# Fitting a nanobody to a DUF7660 protein

The site posed a problem of mixed chemistry. Its helices and loops set aromatic and greasy side chains among amides and acids, so a binder had to cover the first group without depriving the second of hydrogen bonds. The target was a DUF7660 domain-containing protein from Nonomuraea, possibly one domain of it, and the binder was a nanobody.

Target sequence: MNLYQQADQVVTRQDLARLIAAMAEAAESPESSNWENITLPQFLEALAAWTDGMDGYFRNQGMAEPEQPSWWLIAQMLTAATIYE

Starting nanobody: QVQLQESGGGLVQPGGSLTLSCAASGYPIELLTTGWFRQAPGKENEGVAAIYGKAGVTTYADSVKGRFTISRDNAKDTVYLRMNSLKPEDTAIYYCASKLYVSVPPPGFDYWGQGTQVTVSS

Computed backbone of the complex, before any changes:
């Protein structure tokens, strides 16, 4: 299961913790990672930017952003930060 | 391949109610993000409501908040749009659409139904 499939299946805090652990393992693999943001500063900058601008992401899907935080939304933030520029 | 089939459209008076159904096949609805879109004559496609991922997180367009409710029955592989307090401006063809991976580009929904007409008129 890829990280993006796993993120969409996050429901509980424990699901989120498992996703983050899988992301940590993926970050160690030099040949299989499709991440664009591979240093800690790059990742945190992307995370901040996506989180701040997520309304634009949902609008590009044709939809409004979620009104309430959720473990699912945090999973989306984290996995988007791997590739967001 | 995901296939989607809408039903439940029709003619209704202002203030009335309708419930649209979107039956999915080829993939469990529980694992899809599903949304309702509408297109009125001469207007662009507008996202109305969505239900995201296994968690079932919902979103609504401002124009329908408090009047429309999206819901999902995983046992029947069906998503519903319950529409109350209908107005003439809700007249449109309503489309069900789905997406496998929300956070993965490109944006937009991947699978679309054929549409069902909703007409609100006295």
């Amino acid at each position: 299961m890829n990280l993006y499939q796993q993120a969409d299946q996050v429901v509980t805090r424990q699901d989120l913790a498992r996703l983050i652990a899988a992301m940590a393992e993926a970050a160690e693999s030099p040949e299989s990672s499709n991440w664009e943001n591979i240093t800690l500063p790059q990742f945190l900058e992307a995370l901040a930017a996506w989180t701040d601008g997520m309304d634009g992401y949902f609008r590009n899907q044709g939809m409004a952003e979620p009104e309430q935080p959720s473990w699912w939304l945090i999973a989306q933030m984290l996995t988007a930060a791997t590739i967001y520029e | 391949q995901v296939q989607l089939q809408e039903s439940g459209g029709g003619l209704v008076q202002p203030g009335g109610s309708l419930t649209l159904s979107c039956a999915a096949s080829g993939y469990p609805i529980e694992l899809l993000t599903t949304g309702w879109f509408r297109q009125a004559p001469g207007k662009e496609n507008e996202g109305v409501a969505a239900i995201y991922g296994k968690a079932g997180v919902t979103t609504y367009a401002d124009s329908v908040k408090g009047r429309f409710t999206i819901s999902r029955d995983n046992a029947k592989d069906t998503v519903y749009l319950r529409m109350n307090s209908l107005k003439p401006e809700d007249t449109a063809i309503y489309y069900c659409a789905s997406k496998l991976y929300v956070s993965v580009p490109p944006p937009g929904f991947d699978y679309w139904g054929q549409g069902t007409q909703v007409t609100v008129s006295s």

Every structure and binding verdict here came from computation rather than measurement. Residues are numbered sequentially along each chain, not by an antibody scheme. A script made each candidate by introducing substitutions into the incumbent, the best binder up to that point.

## 1. Binder positions 57 and 59

The binder with p.Val57Asn and p.Thr59Asp was predicted to bind far less avidly than the incumbent. In CDR2, Val57 had rested on target Pro66 and Trp72, and Thr59 on target Ala64, Glu65 and Pro66. The candidate could not be placed reliably. An amide may have suited those rings poorly, and an acid may have repelled the glutamate.

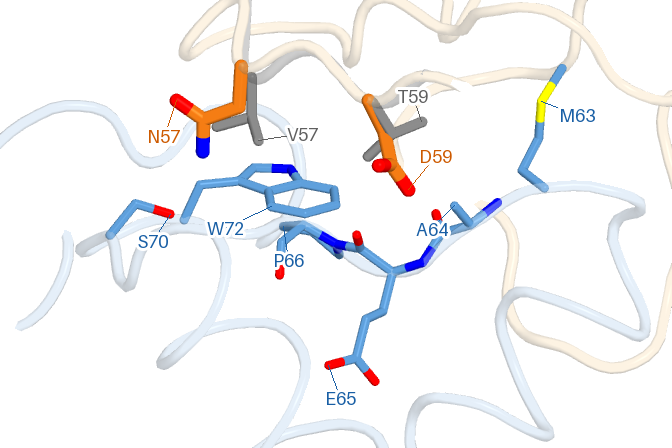
p.Val57Asn and p.Thr59Asp, laid onto the earlier pose near target Glu65, Pro66 and Trp72, with old side chains gray, new ones orange and target residues blue. In every panel, a dashed line is a polar contact in that particular model; the text counts only contacts that most of the models share.

## 2. Binder positions 103 and 109

With p.Ser103Arg and p.Phe109Leu in CDR3, predicted engagement of the target waned. Ser103 had hydrogen-bonded to target Gln76 and Thr79, whereas arginine lay against target Tyr4. Leu109 lacked the phenylalanine's hold on target Met63, and binder residues 102 and 104 also shed contacts, suggesting a wider disturbance of the loop.

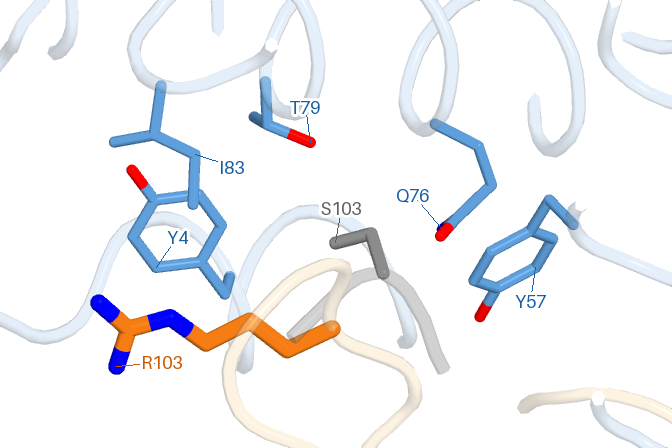
p.Ser103Arg with target Tyr4, Gln76 and Thr79.

## 3. Binder positions 52 and 99

In the p.Tyr52Ser and p.Lys99Thr candidate, the modelled bond with the target was far weaker than in the incumbent. Tyr52 had nestled against target Phe58 and Trp72, and Lys99 against target Gln61. No trustworthy pose emerged, perhaps because serine was too small to cover the aromatic pair.

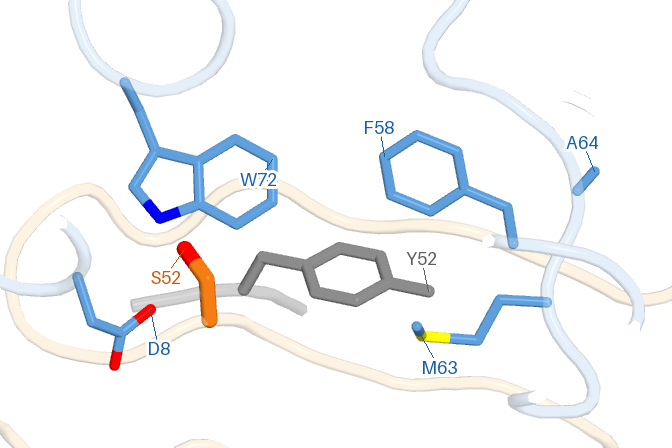
p.Tyr52Ser with target Phe58 and Trp72.

## 4. Binder positions 27 and 52

Consider p.Tyr27Lys with p.Tyr52Arg. Together they badly hurt predicted binding, and the pose was again uncertain. Tyr27 in CDR1 had only grazed target Gln5, so suspicion fell on position 52. Arginine has bulk, but its flexible, charged chain was probably a poor replacement for a ring beside target Phe58 and Trp72.

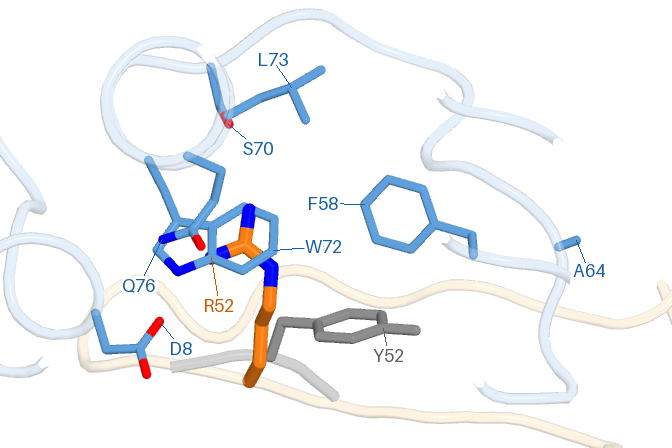
p.Tyr52Arg, laid onto the earlier pose near target Asp8, Phe58 and Trp72.

## 5. Binder positions 100 and 102

The binder with p.Leu100His and p.Val102Ser was predicted to bind more avidly than the incumbent, and replaced it. Val102 had touched target Trp72 and bonded through its backbone to target Tyr57 and Gln61. The backbone of Ser102 bonded to target Asn2 instead, suggesting that CDR3 had resettled. Leu100 had brushed target Asp8, while histidine had no lasting partner. Several other contacts disappeared, so the gain was not fully explained.

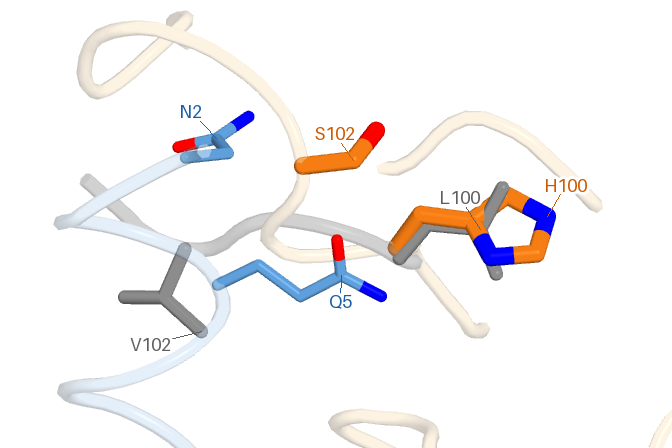
p.Leu100His and p.Val102Ser near target Asn2 and Gln5, with the old binder laid onto the new pose.

## 6. Binder positions 59 and 101

With p.Thr59Leu and p.Tyr101Phe, predicted engagement persisted essentially unchanged, and the incumbent stayed. Leu59 kept target Pro66 and exchanged target Ala64 for Phe58 and Met63. Phe101 remained on target Asp8 and reached Gln9, but lost the tyrosine's contact with target Tyr4 and its backbone bond to target Gln5. Gains and losses may have cancelled.

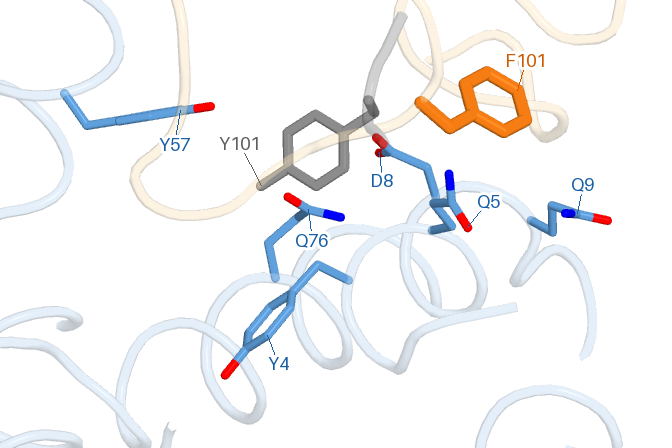
p.Tyr101Phe with target Tyr4, Gln5, Asp8 and Gln9.

## 7. Binder positions 105 and 109

In the p.Pro105Leu and p.Phe109Lys candidate, the computed bond was much weaker than in the incumbent. Leu105 kept the proline's contact with target Tyr4 and added target Ile83, while Lys109 lost a faint touch on target Gln61. These modest changes hardly explained the drop. Proline's rigidity or phenylalanine's bulk may have supported the shape of CDR3.

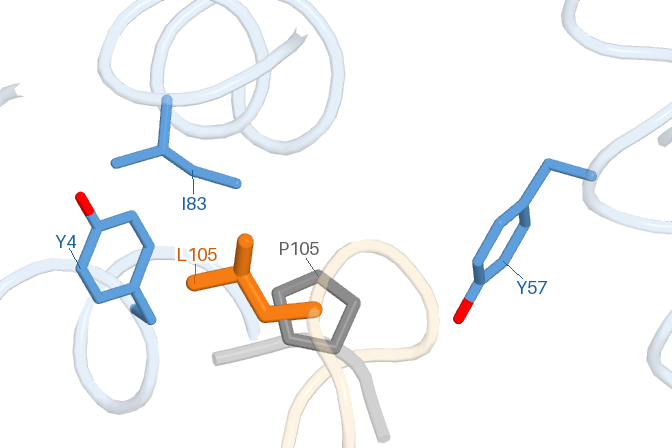
p.Pro105Leu with target Tyr4, Tyr57 and Ile83.

## 8. Binder positions 54 and 59

Take p.Lys54Leu with p.Thr59Tyr. The pair was expected to hurt binding severely, and gave no dependable pose. Lys54 had paired its backbone with that of target Asp8 and lain along target Gln9 and Val11. Thr59 had sat on target Ala64 and Pro66, where leucine had fitted but a tyrosine ring was possibly too large.

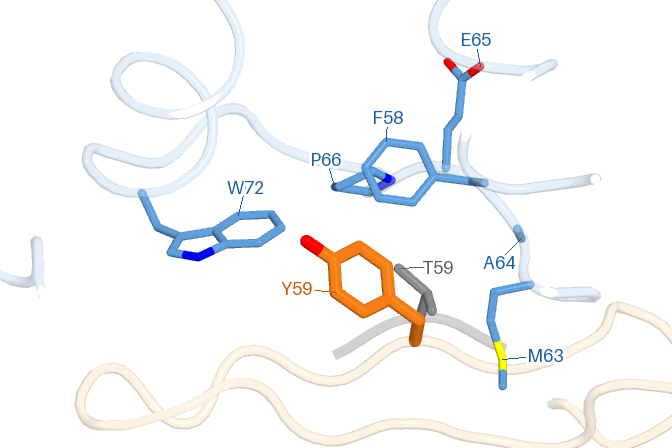
p.Thr59Tyr with target Phe58, Met63, Ala64 and Pro66.

## 9. Binder positions 35 and 59

The binder with p.Gly35Phe and p.Thr59Pro was predicted to bind less avidly than the incumbent. Gly35 had scarcely reached target Met63. Phenylalanine pressed on it and on target Gln61, but binder Phe37 lost that methionine, possibly through crowding. Pro59 also moved onto it, leaving target Ala64 and Pro66. A new salt bridge from binder Asp62 to target Arg59 evidently did not compensate.

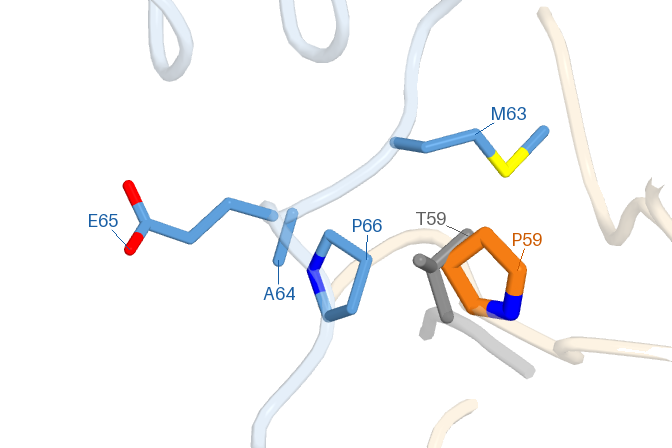
p.Thr59Pro with target Met63, Ala64 and Pro66.

## 10. Binder positions 33 and 101

With p.Thr33Asn and p.Tyr101Ser, predicted engagement intensified, and this candidate became the incumbent. Thr33 in CDR1 had only skimmed target Asp8, whereas asparagine hydrogen-bonded to it, as suits an amide facing an acid. Ser101 stayed against the same aspartate but gave up the tyrosine's contacts with target Tyr4 and Gln5. Binder Thr59 also gained a bond to the backbone of target Ala64. Better polar pairing may have outweighed the lost ring.

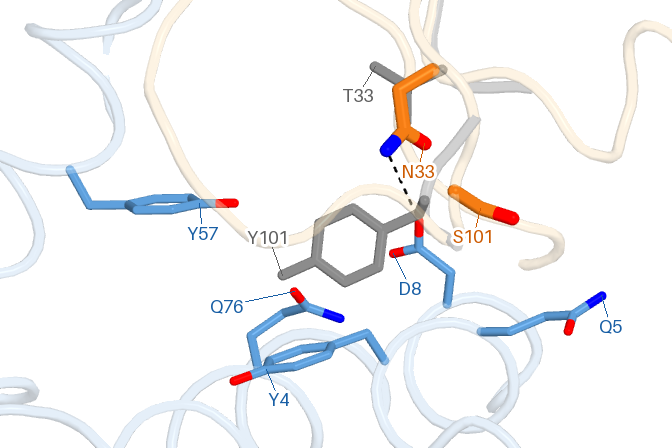
p.Thr33Asn and p.Tyr101Ser with target Tyr4, Gln5 and Asp8.

## 11. Binder positions 50 and 52

In the p.Ala50Leu and p.Tyr52Leu candidate, the modelled bond was far weaker than in the incumbent. Leu50 met target Met63 as alanine had, but binder Phe37 lost that contact. Leu52 retained target Trp72 while forfeiting target Phe58 and the tyrosine's hydrogen bond to target Gln61. Hydrophobicity alone apparently could not replace a ring bearing a hydroxyl.

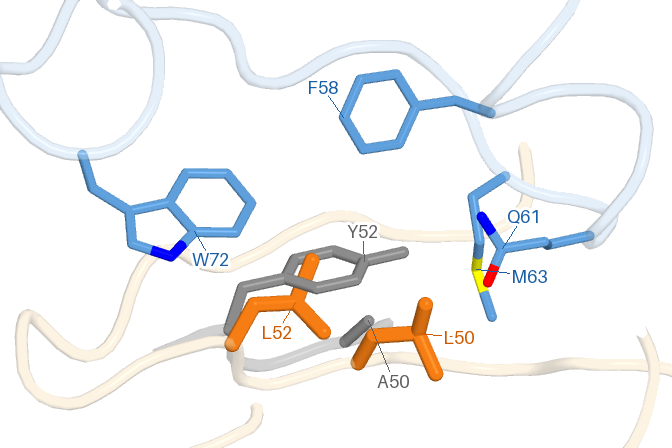
p.Ala50Leu and p.Tyr52Leu with target Phe58, Gln61, Met63 and Trp72.

## 12. Binder positions 54 and 106

Consider p.Lys54Ala with p.Pro106Phe. They made no appreciable difference to predicted binding and were not kept. Ala54 preserved the backbone bond to target Asp8 and the contact with Gln9, but fell short of target Val11. Phe106 reached target Ile83, where proline had lacked a regular partner. One hydrophobic contact may simply have offset the other.

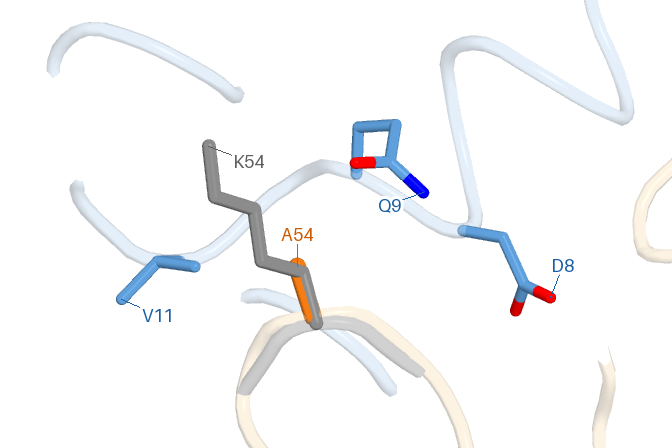
p.Lys54Ala with target Asp8, Gln9 and Val11.

## 13. Binder positions 55 and 103

The binder with p.Ala55Leu and p.Ser103Asn was expected to bind less avidly than the incumbent. Leu55 added target Trp72 to alanine's contact with target Val11. Ser103 no longer had a stable partner, whereas asparagine bonded to target Tyr57 and Gln76 and touched Ala80. However, binder Tyr52 lost its bond to target Gln61, and binder residues 101 and 102 changed contacts. The local gains may have come at their neighbours' expense.

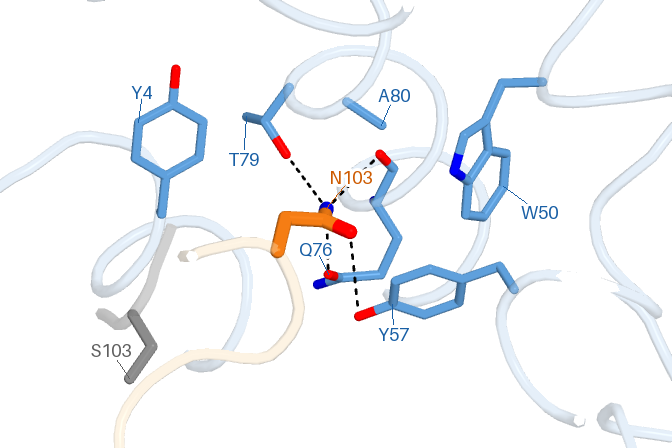
p.Ser103Asn near target Tyr57, Gln76 and Ala80, with the old binder laid onto the new pose.

## 14. Binder positions 100 and 106

With p.His100Lys and p.Pro106Phe, predicted engagement intensified, and both were carried into a new incumbent. Phe106 again supplied a greasy partner for target Ile83, this time with binder Lys54 intact. Neither histidine nor lysine at 100 held the target consistently, so any effect there was probably indirect. Binder Leu31 and Ser101 closed onto target Gln5, the serine through a backbone bond.

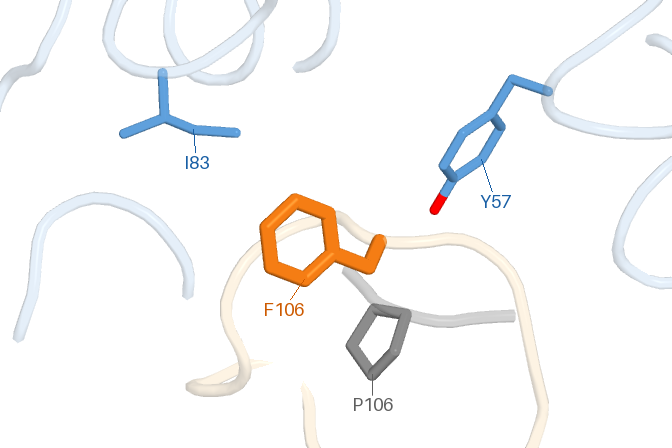
p.Pro106Phe with target Tyr57 and Ile83.

## 15. Binder positions 102 and 109

In the p.Ser102Tyr and p.Phe109Leu candidate, the computed bond was much weaker than in the incumbent. Tyr102 leaned on target Gln5 without the serine's backbone bond to target Asn2, and binder Leu31 and Ser101 lost contacts with that glutamine, perhaps displaced by the ring. Phe109 had by then covered target Gln61 and Met63, but leucine only grazed the former.

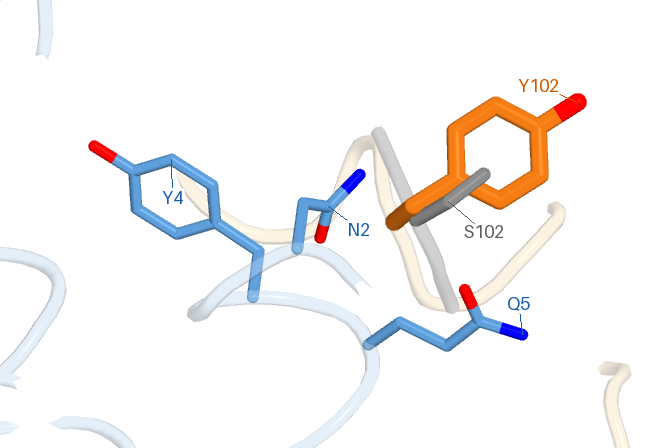
p.Ser102Tyr with target Asn2, Tyr4 and Gln5.

## 16. Binder positions 102 and 103

Take p.Ser102Arg with p.Ser103Asn. They hurt predicted binding. Arg102 lost the backbone bond to target Asn2 and merely brushed that region, while Asn103 lost serine's light touch on target Tyr4. The backbone pairing of binder Ser101 with target Gln5 also broke. New bonds to target Tyr57 and Gln61 suggested that the loop had shifted, perhaps to accommodate the long arginine.

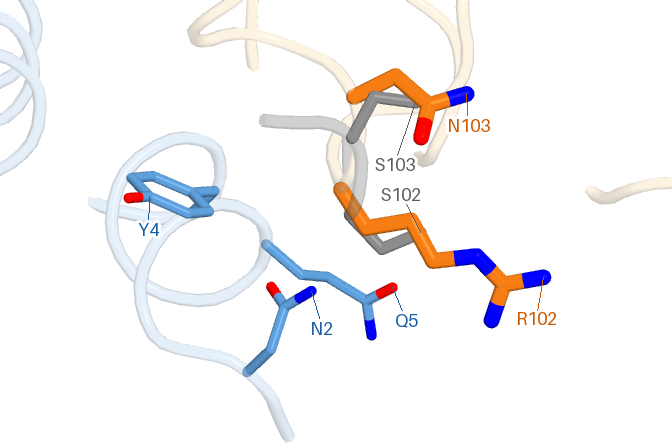
p.Ser102Arg and p.Ser103Asn with target Asn2, Tyr4 and Gln5.

## 17. Binder positions 102 and 103

The binder with p.Ser102Asp and p.Ser103Asp was predicted to bind about as avidly as the incumbent, which stayed. Asp102 kept the backbone bond to target Asn2 and added contact with target Gln5, while Asp103 grazed target Tyr4 as serine had. Binder Leu31 and Ser101 each lost a contact. Short polar side chains appeared acceptable here even when charged.

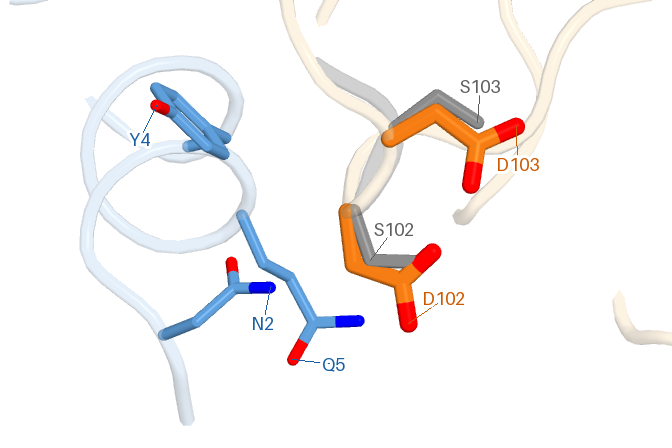
p.Ser102Asp and p.Ser103Asp with target Asn2, Tyr4 and Gln5.

## 18. Binder positions 33 and 54

With p.Asn33Thr and p.Lys54Arg, predicted engagement waned. Arg54 reproduced the lysine's contacts, whereas restoring threonine removed the hydrogen bond to target Asp8. The backbone bonds from binder Ser101 and Ser102 to target Gln5 and Asn2 vanished too. This pointed to Asn33 as an anchor, although it was never tested alone.

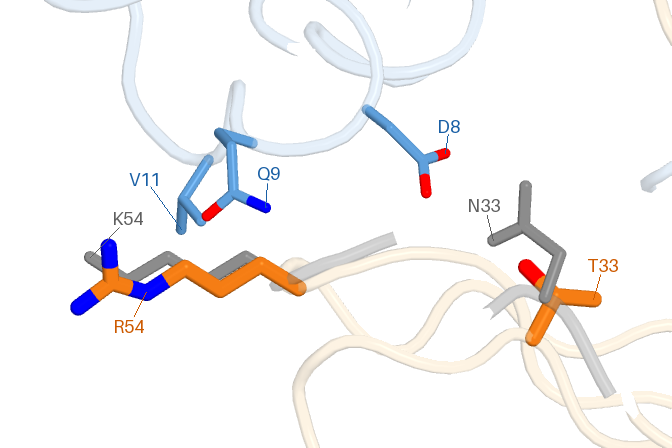
p.Asn33Thr and p.Lys54Arg with target Asp8, Gln9 and Val11.

## 19. Binder positions 35 and 102

In the p.Gly35Ser and p.Ser102Gly candidate, the modelled bond was far weaker than in the incumbent. Ser35 skimmed target Met63 as glycine had, but binder Phe37 and Gly47 lost their holds on target Met63 and Gly62. The backbone at 102 switched from target Asn2 to Asp8. Glycine may have loosened the loop, so smallness alone did not seem sufficient.

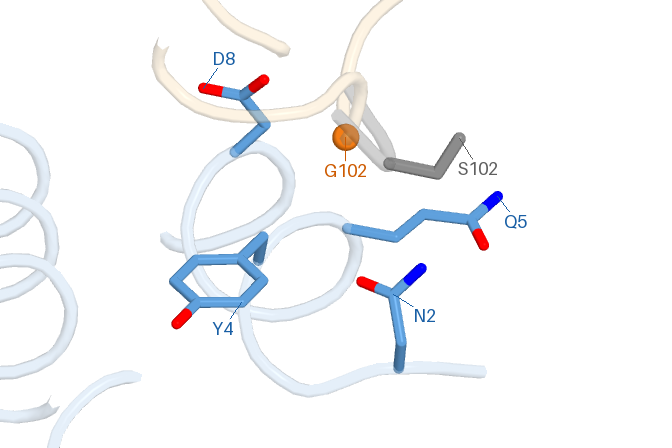
p.Ser102Gly with target Asn2, Gln5 and Asp8.

## The resulting design

Candidate 14 was the best overall, with a confidently modelled interface and far stronger predicted binding than the start. It carried p.Thr33Asn, p.Leu100Lys, p.Tyr101Ser, p.Val102Ser and p.Pro106Phe.

Final nanobody: QVQLQESGGGLVQPGGSLTLSCAASGYPIELLNTGWFRQAPGKENEGVAAIYGKAGVTTYADSVKGRFTISRDNAKDTVYLRMNSLKPEDTAIYYCASKKSSSVPFPGFDYWGQGTQVTVSS

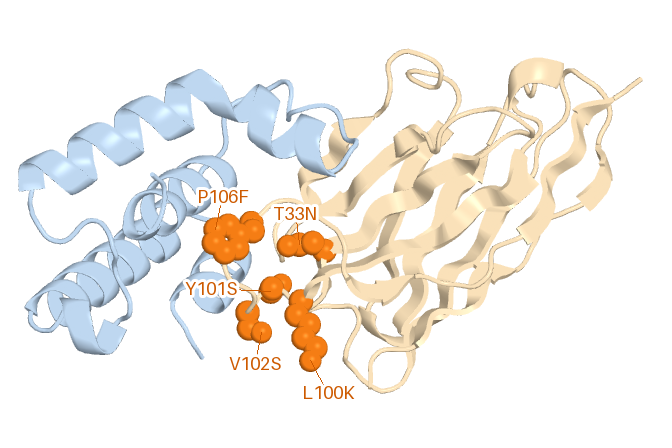
The final complex, with the target pale blue, the binder pale orange and side chains that differ from the start as orange spheres.

## What this target wants

Substitutions always came in pairs, so preferences at single positions remained inferences. Along target Asn2, Gln5 and Asp8, the predictions favored compact polar binder residues: Asn33 and Ser101 to bond with the aspartate, and serine or aspartate at 102 to preserve the backbone bond to the asparagine. Binder Lys54 added backbone pairing, while Lys100 had no evident direct role.

On the hydrophobic patches, they favored binder Tyr52 against target Phe58 and Trp72, with its bond to Gln61, and binder Val57 and Thr59 over target Pro66. Binder Val104, Pro105 and Phe106 covered target Tyr4 and Ile83 between them, while binder Phe37, Ala50 and Phe109 surrounded target Met63.

The predictions argued against replacing binder Tyr52, Pro105 or Phe109, enlarging Gly35 or Ala50, placing aspartate, tyrosine or proline at 59, or putting a bulky residue or glycine at 102. They favored new contacts mainly when the neighbouring hydrogen bonds survived.